# Shaping a nanobody interface against a RelE/ParE family toxin

The target is a RelE/ParE family toxin from a type II toxin-antitoxin system of Sulfobacillus. Its binding site combines a loop carrying both charged and nonpolar residues, several side chains on strands, and a pair of helical arginines. Every binding outcome here is a prediction, drawn from computed structures of the complex rather than from measurement.

Target sequence: MSRIRFARRALQDLWDYDRWRGHPNQGWDPVAFLLRQTISVYLERFPTYDELPFRALTIWDEPHGRLLDIELKRVLIAFRGKRFRVYVGPGVDPAELLVWRIRHPRQRPIEE

Starting nanobody (VHH) sequence: EVQLVESGGGLVQAGGSLRLSCVASGITLRNKYLAWYRQPPGNERDWVATIIVDELYYADSVKGRFTVSRDNAKNTLYLQMNSLEPEDTATYYCWDRKKDIWGQGTLVTVSS

In silico complex, binder last:
Amino acid sequence: MSRIRFARRALQDLWDYDRWRGHPNQGWDPVAFLLRQTISVYLERFPTYDELPFRALTIWDEPHGRLLDIELKRVLIAFRGKRFRVYVGPGVDPAELLVWRIRHPRQRPIEE
Amino acid sequence: EVQLVESGGGLVQAGGSLRLSCVASGITLRNKYLAWYRQPPGNERDWVATIIVDELYYADSVKGRFTVSRDNAKNTLYLQMNSLEPEDTATYYCWDRKKDIWGQGTLVTVSS
């Protein structure tokens, strides 16, 4: 059972990235799937949220323009020459990690 | 002075329904990581359901029967429990993950 869970918002971020590339969907290049897999492989090396060696921070609730009152850690993950900002929180059990948001480096920062 | 207060527990026949409330004071429940846990008599607390901002997660044992919702205007978290079974008998607690604050609990007893 996978211990890396992707929130619906993160899955939407992946889908938005695939579409943002300005590239017709031909069913031949599952970039969203590959990015998701890259994120999962990277995060699997950390047993728990507390062991992620990053500072906890607060992010904006886009598009609503309000701060989320949850703590997340920003992880920089390399994929195809880009450093994606991946916002990770604790899952519903101690061994689970929750990917909340995935931001391309050209997107505006959402950290407070 | 931050408090979570659960209510709505009671005695109900198997197959029945109850709606639990968790009213917050001193904090706003909007945009938070909130959860319901339950503690059956003589047992450890078990996870029931979680709401992270607008994303809902349920334990397998309650999926399809229980629904979490939040009324931001009333600053109240709800747990709608349908098709109750004797195994649902427990004291139910709401929890704010970031503040690490629990309510006092509300007892649900499901009779055969």

Numbering is sequential along each chain, not by an antibody scheme. At the start, the binder's CDR1 and CDR3 loops meet at target D69, CDR2 lies against target W100 and R8, and framework W47 touches target V92. Each mutant is compared with the parent sequence, the best design up to that point.

## CDR2 beside the target's N-terminal segment

Y57E, in CDR2, gives a large predicted loss. The parent's tyrosine rests against target R5 and V92, whereas the glutamate mutant cannot be placed with confidence. An acid might seem a natural partner for R5, but the swap removes a broad ring suited to lying against both arginine and valine. That lost packing is a plausible cause, though the uncertain model cannot confirm it.

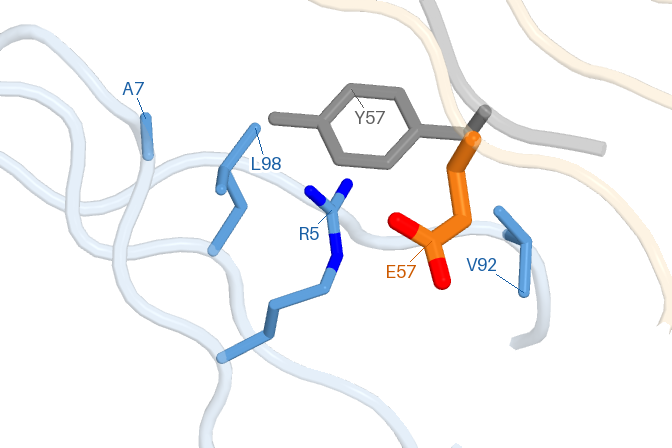
Y57E is shown with target R5, A7, V92 and L98, with the old side chain in gray, the new one in orange and target residues in blue. The close-ups each come from a single predicted structure, whose polar contacts are dashed; the text follows the consensus of the predictions, so the two can differ.

The CDR2 charge reversal D54K makes a poorer predicted binder. The backbone of binder D54 forms a hydrogen bond to target R8, while the lysine only grazes target H64. Next door, binder E55 loses its packing against R8 and its hydrogen bond to the backbone of target R9. A positive charge is probably unwelcome beside these two arginines.

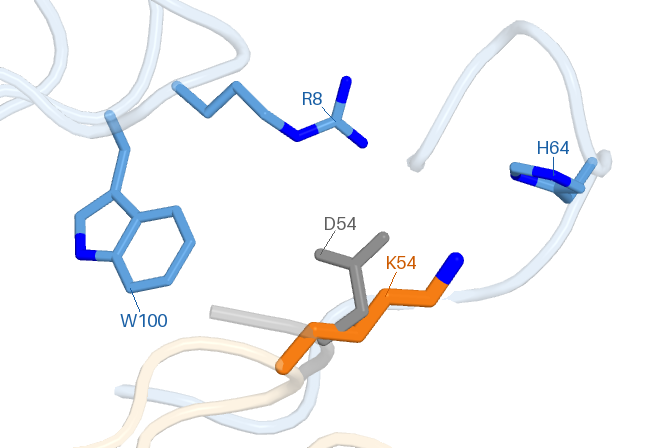
D54K is shown with target R8, H64 and W100.

## CDR3 and CDR1 along the acidic loop

With K99R, in CDR3, comes a predicted gain. The lysine has no steady partner on the target, but the arginine forms a salt bridge with target D69, perhaps because its broad guanidinium group reaches the carboxylate more easily. Packing also spreads: binder Y33 now meets target I70 and P90, and binder K98 meets I70. K99R enters the parent sequence.

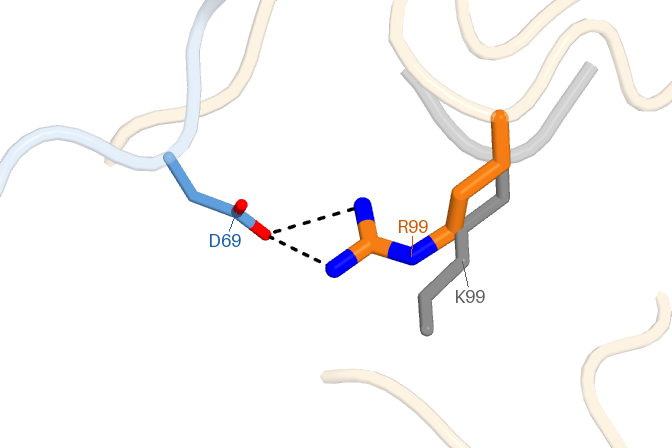
K99R is shown with target D69.

Adding Y33R in CDR1 yields a better predicted binder. Tyrosine and arginine make the same contacts, lying against target I70 and P90 and hydrogen-bonding to the backbone of P90 and G91. The difference appears in CDR3, where binder R97 gains packing and a salt bridge with target E71, and binder K98 also reaches E71. The benefit may therefore be indirect. The parent sequence now carries Y33R/K99R.

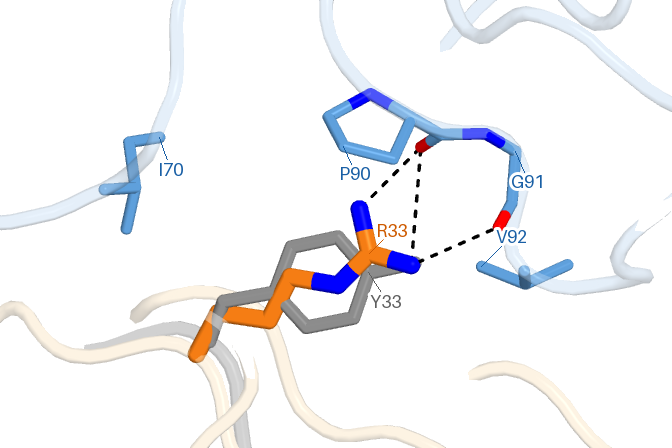
Y33R is shown with target I70, P90, G91 and V92.

At the same position, R33M causes a large predicted loss. Methionine touches target I70 and V92, but its side chain cannot donate the hydrogen bonds that arginine makes to the target backbone. Other contacts fall away too: binder I52 with target I70, binder V53 with target L68, and the packing of binder R97 against target E71. Nonpolar contact alone seems insufficient here.

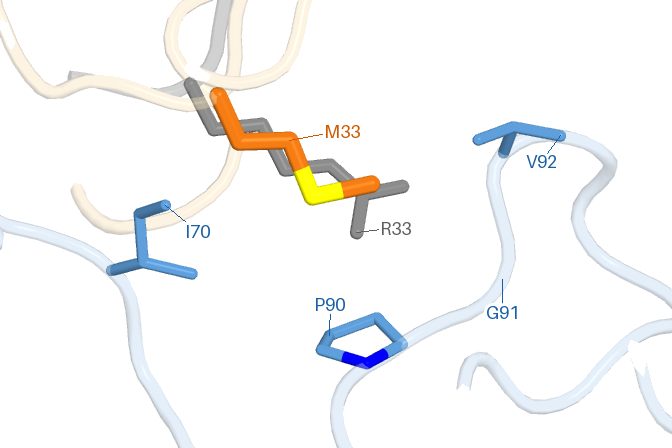
R33M is shown with target I70, P90, G91 and V92.

## Polar contacts across the binding loops

Shortening a CDR2 acid with E55D leads to a predicted loss. Glutamate lies against target A7, R8 and W100, hydrogen-bonds to the backbone of R8 and R9, and forms a salt bridge with R9. Aspartate keeps only the W100 contact and pairs with R8 instead, while binder D54 loses its own salt bridge to R9. Since the charge is unchanged, the extra methylene of glutamate probably supplies necessary reach.

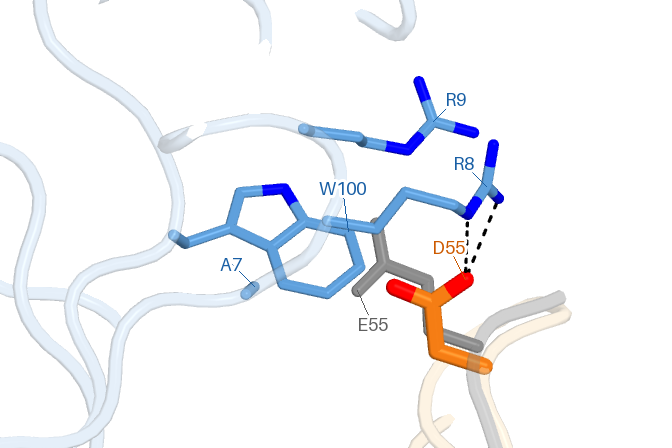
E55D is shown with target A7, R8, R9 and W100.

The CDR1 mutant R33Q is a much poorer predicted binder. Glutamine retains the contact with target I70 and the hydrogen bond to the P90 backbone, but gives up the G91 bond and the packing against P90. Binder I52 trades target I70 for L98, and binder R97 no longer rests against target E71. A shorter, neutral donor appears to replace only part of what arginine provides.

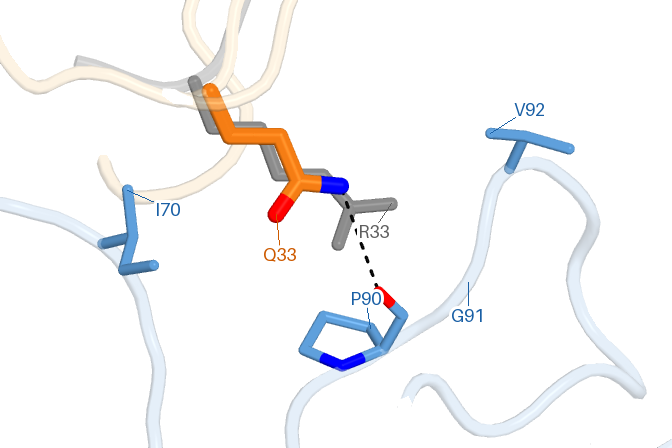
R33Q is shown with target I70, P90, G91 and V92.

K98R, in CDR3, results in a predicted loss. Arginine preserves lysine's salt bridge to target D69 and its contacts with I70 and E71, and adds a hydrogen bond to the I70 backbone. However, its packing against D69 disappears, as does that of binder R97 against E71. The bulkier group may disturb its neighbor, although the contacts do not settle the matter. The same conservative swap thus has opposite predicted effects at binder positions 98 and 99.

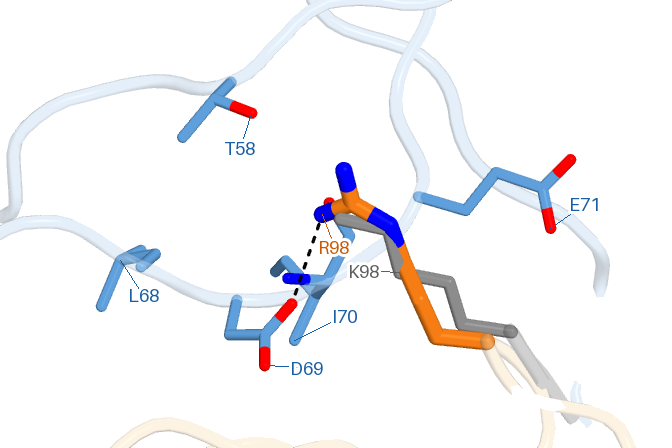
K98R is shown with target L68, D69, I70 and E71.

Trimming the CDR1 arginine with R33S produces a poorer predicted binder. Serine only brushes target D69 and I70, the hydrogen bonds to P90 and G91 are gone, and binder R97 again loses its packing against target E71. All three neutral replacements for arginine share that last effect, suggesting that R33 helps position CDR3. The contacts do not explain why serine costs less than methionine or glutamine.

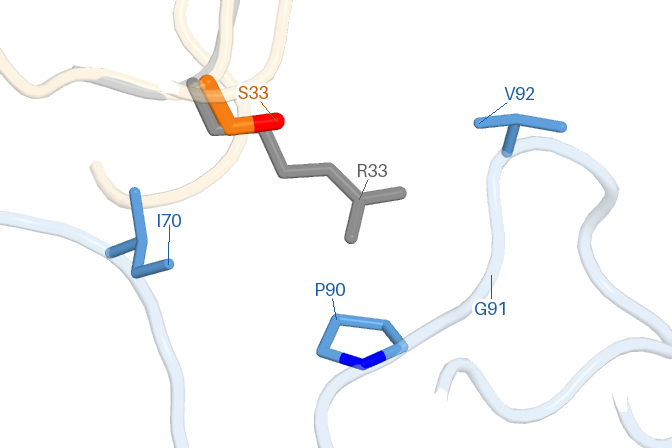
R33S is shown with target I70, P90, G91 and V92.

## The CDR3 arginines

R99F brings a large predicted loss. Phenylalanine cannot replace the salt bridge to target D69 and finds no lasting contact of its own. Binder R33, R97 and K98 also lose packing against target I70, E71 and D69, respectively. Because lysine also lacks a steady contact here, the position seems to favor both the charge and the shape of arginine.

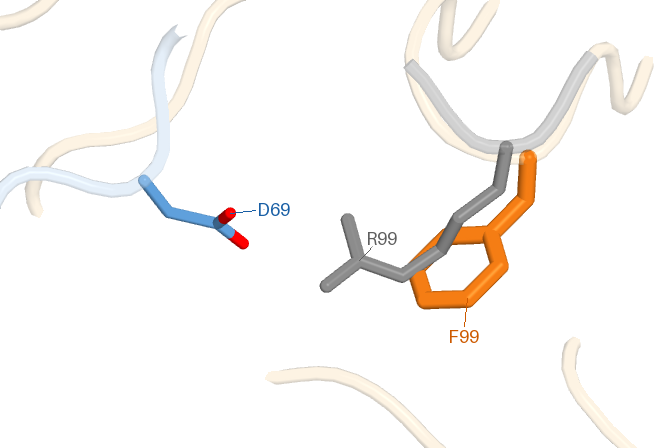
R99F is shown with target D69.

The R97G mutant is a far poorer predicted binder. Arginine lies against target E71 and P90 and forms a salt bridge with E71, whereas glycine has no side chain to do either. Binder K98 also loses target E71, and binder V53 loses target L68. Added loop flexibility may compound the missing charge pair.

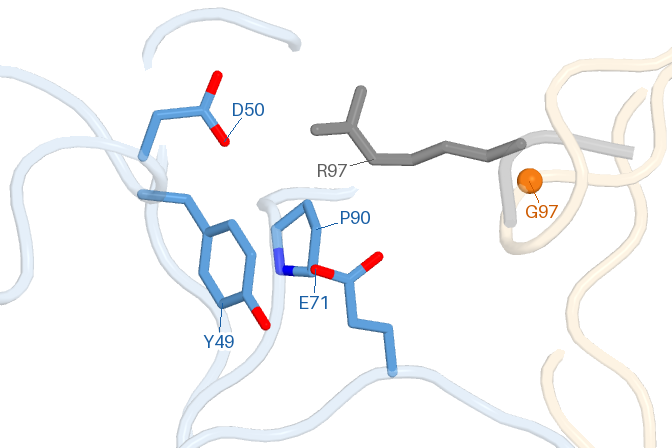
R97G is shown with target Y49, D50, E71 and P90.

## Charge pairs and the nonpolar patch

Reversing a CDR1 charge with R30E gives a predicted gain. Binder R30 sits against target R66, placing two positive charges close together. Glutamate keeps the contact and turns a likely repulsion into a salt bridge, which apparently outweighs the lost packing of binder N31 against target L68. The parent sequence becomes R30E/Y33R/K99R.

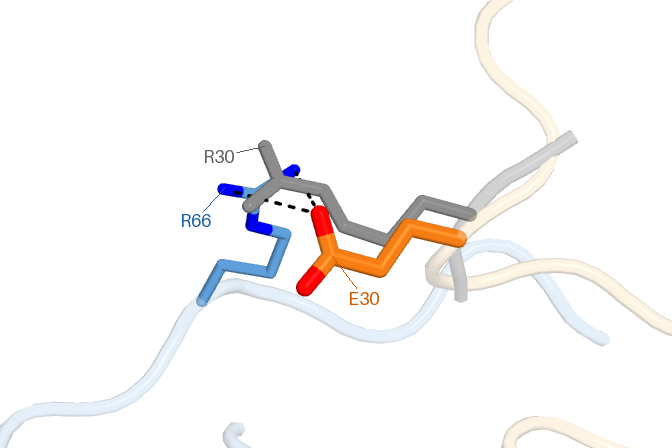
R30E is shown with target R66.

On this parent sequence, the CDR3 swap R97G shows a predicted loss, though a smaller one than before. The salt bridge to target E71 and the contact with P90 again vanish. Binder W47 loses target D93, while binder N31 regains target L68. The cost of a swap can evidently depend on the surrounding sequence.

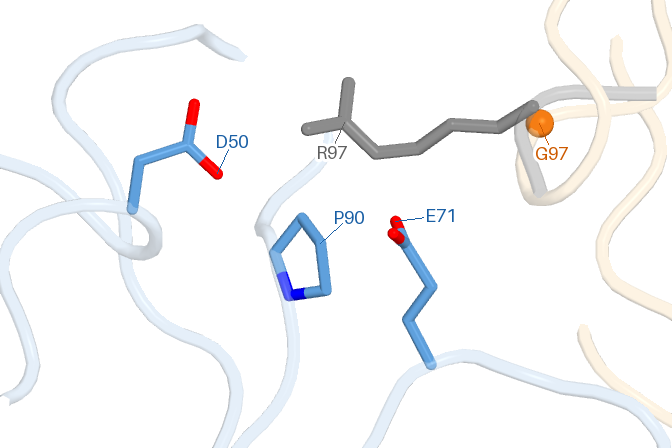
R97G is shown with target D50, E71 and P90.

I52L, in CDR2, makes a poorer predicted binder. Isoleucine nestles against target I70 and W100. Leucine keeps both and adds target L98, while binder V53 gains a contact with I70. These contacts do not account for the result. Isoleucine's branching near the backbone may suit the local conformation better, and more contacts need not mean a better fit.

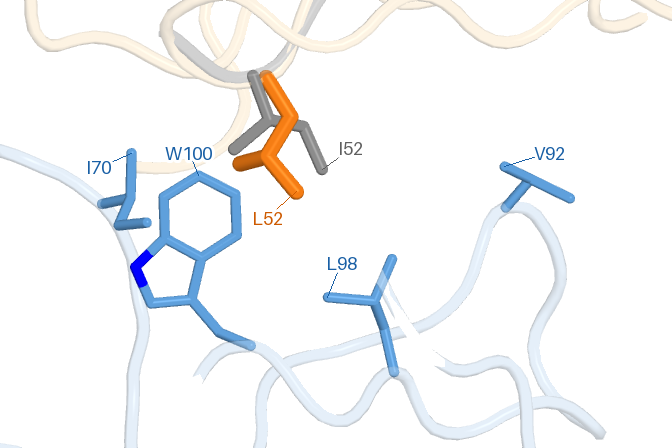
I52L is shown with target I70, V92, L98 and W100.

A predicted loss follows the CDR3 swap R97P. Proline holds neither of arginine's partners, target E71 and P90. Binder K98 also loses E71, and binder W47 loses target D93. Since flexible glycine and rigid proline both fall short, the missing arginine side chain is the simplest explanation.

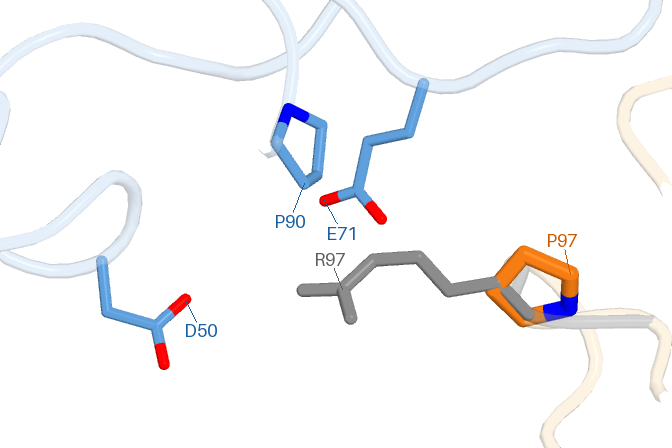
R97P is shown with target D50, E71 and P90.

E30S, in CDR1, leaves predicted binding essentially unchanged. Serine forms a hydrogen bond to target R66 in place of glutamate's salt bridge and packing. This suggests that the benefit of R30E comes largely from removing the like charge, and that the salt bridge itself is dispensable. The parent sequence keeps E30.

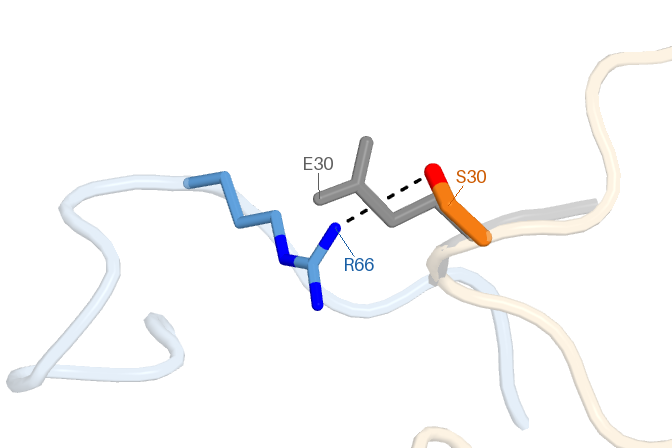
E30S is shown with target R66.

## The whole interface

The best design carries R30E/Y33R/K99R. It is a far better predicted binder than the starting nanobody, and its interface is modeled with confidence.

Final sequence: EVQLVESGGGLVQAGGSLRLSCVASGITLENKRLAWYRQPPGNERDWVATIIVDELYYADSVKGRFTVSRDNAKNTLYLQMNSLEPEDTATYYCWDRKRDIWGQGTLVTVSS

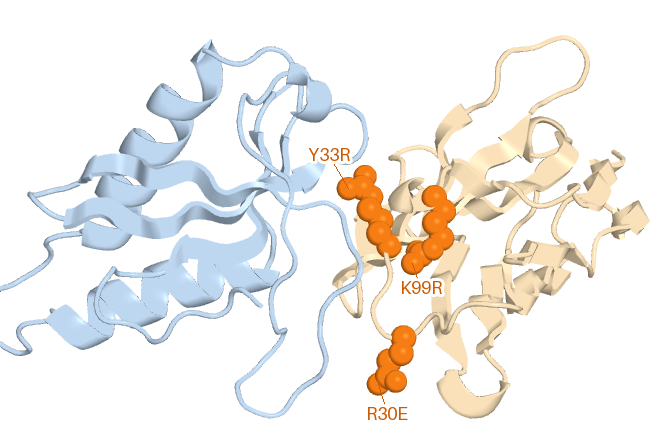
The final complex is shown with the target in pale blue, the binder in pale orange and the side chains changed by R30E/Y33R/K99R as orange spheres.

The predictions favor a positive cluster facing target D69 and E71: binder K32, K98 and R99 pair with D69, and binder R97 pairs with E71. Shape matters as well as charge, with lysine preferred at 98 and arginine at 99. Arginine is also the best residue tried at binder position 33, where it lies against target I70 and P90 and bonds to the backbone of P90 and G91.

Opposite the target's arginines, the preference reverses. Binder D54 and a full-length E55 suit the helix bearing target R8 and R9, while either glutamate or serine at binder position 30 suits target R66. Binder W47, T50, I52, V53 and Y57 cover the nonpolar surface formed by target L68, I70, V92 and W100, with isoleucine favored over leucine at 52.

On the binder, the predictions argue against positive charge at 30 or 54, a shorter acid at 55, glutamate in place of the ring at 57, and neutral replacements for the arginines at 33, 97 and 99.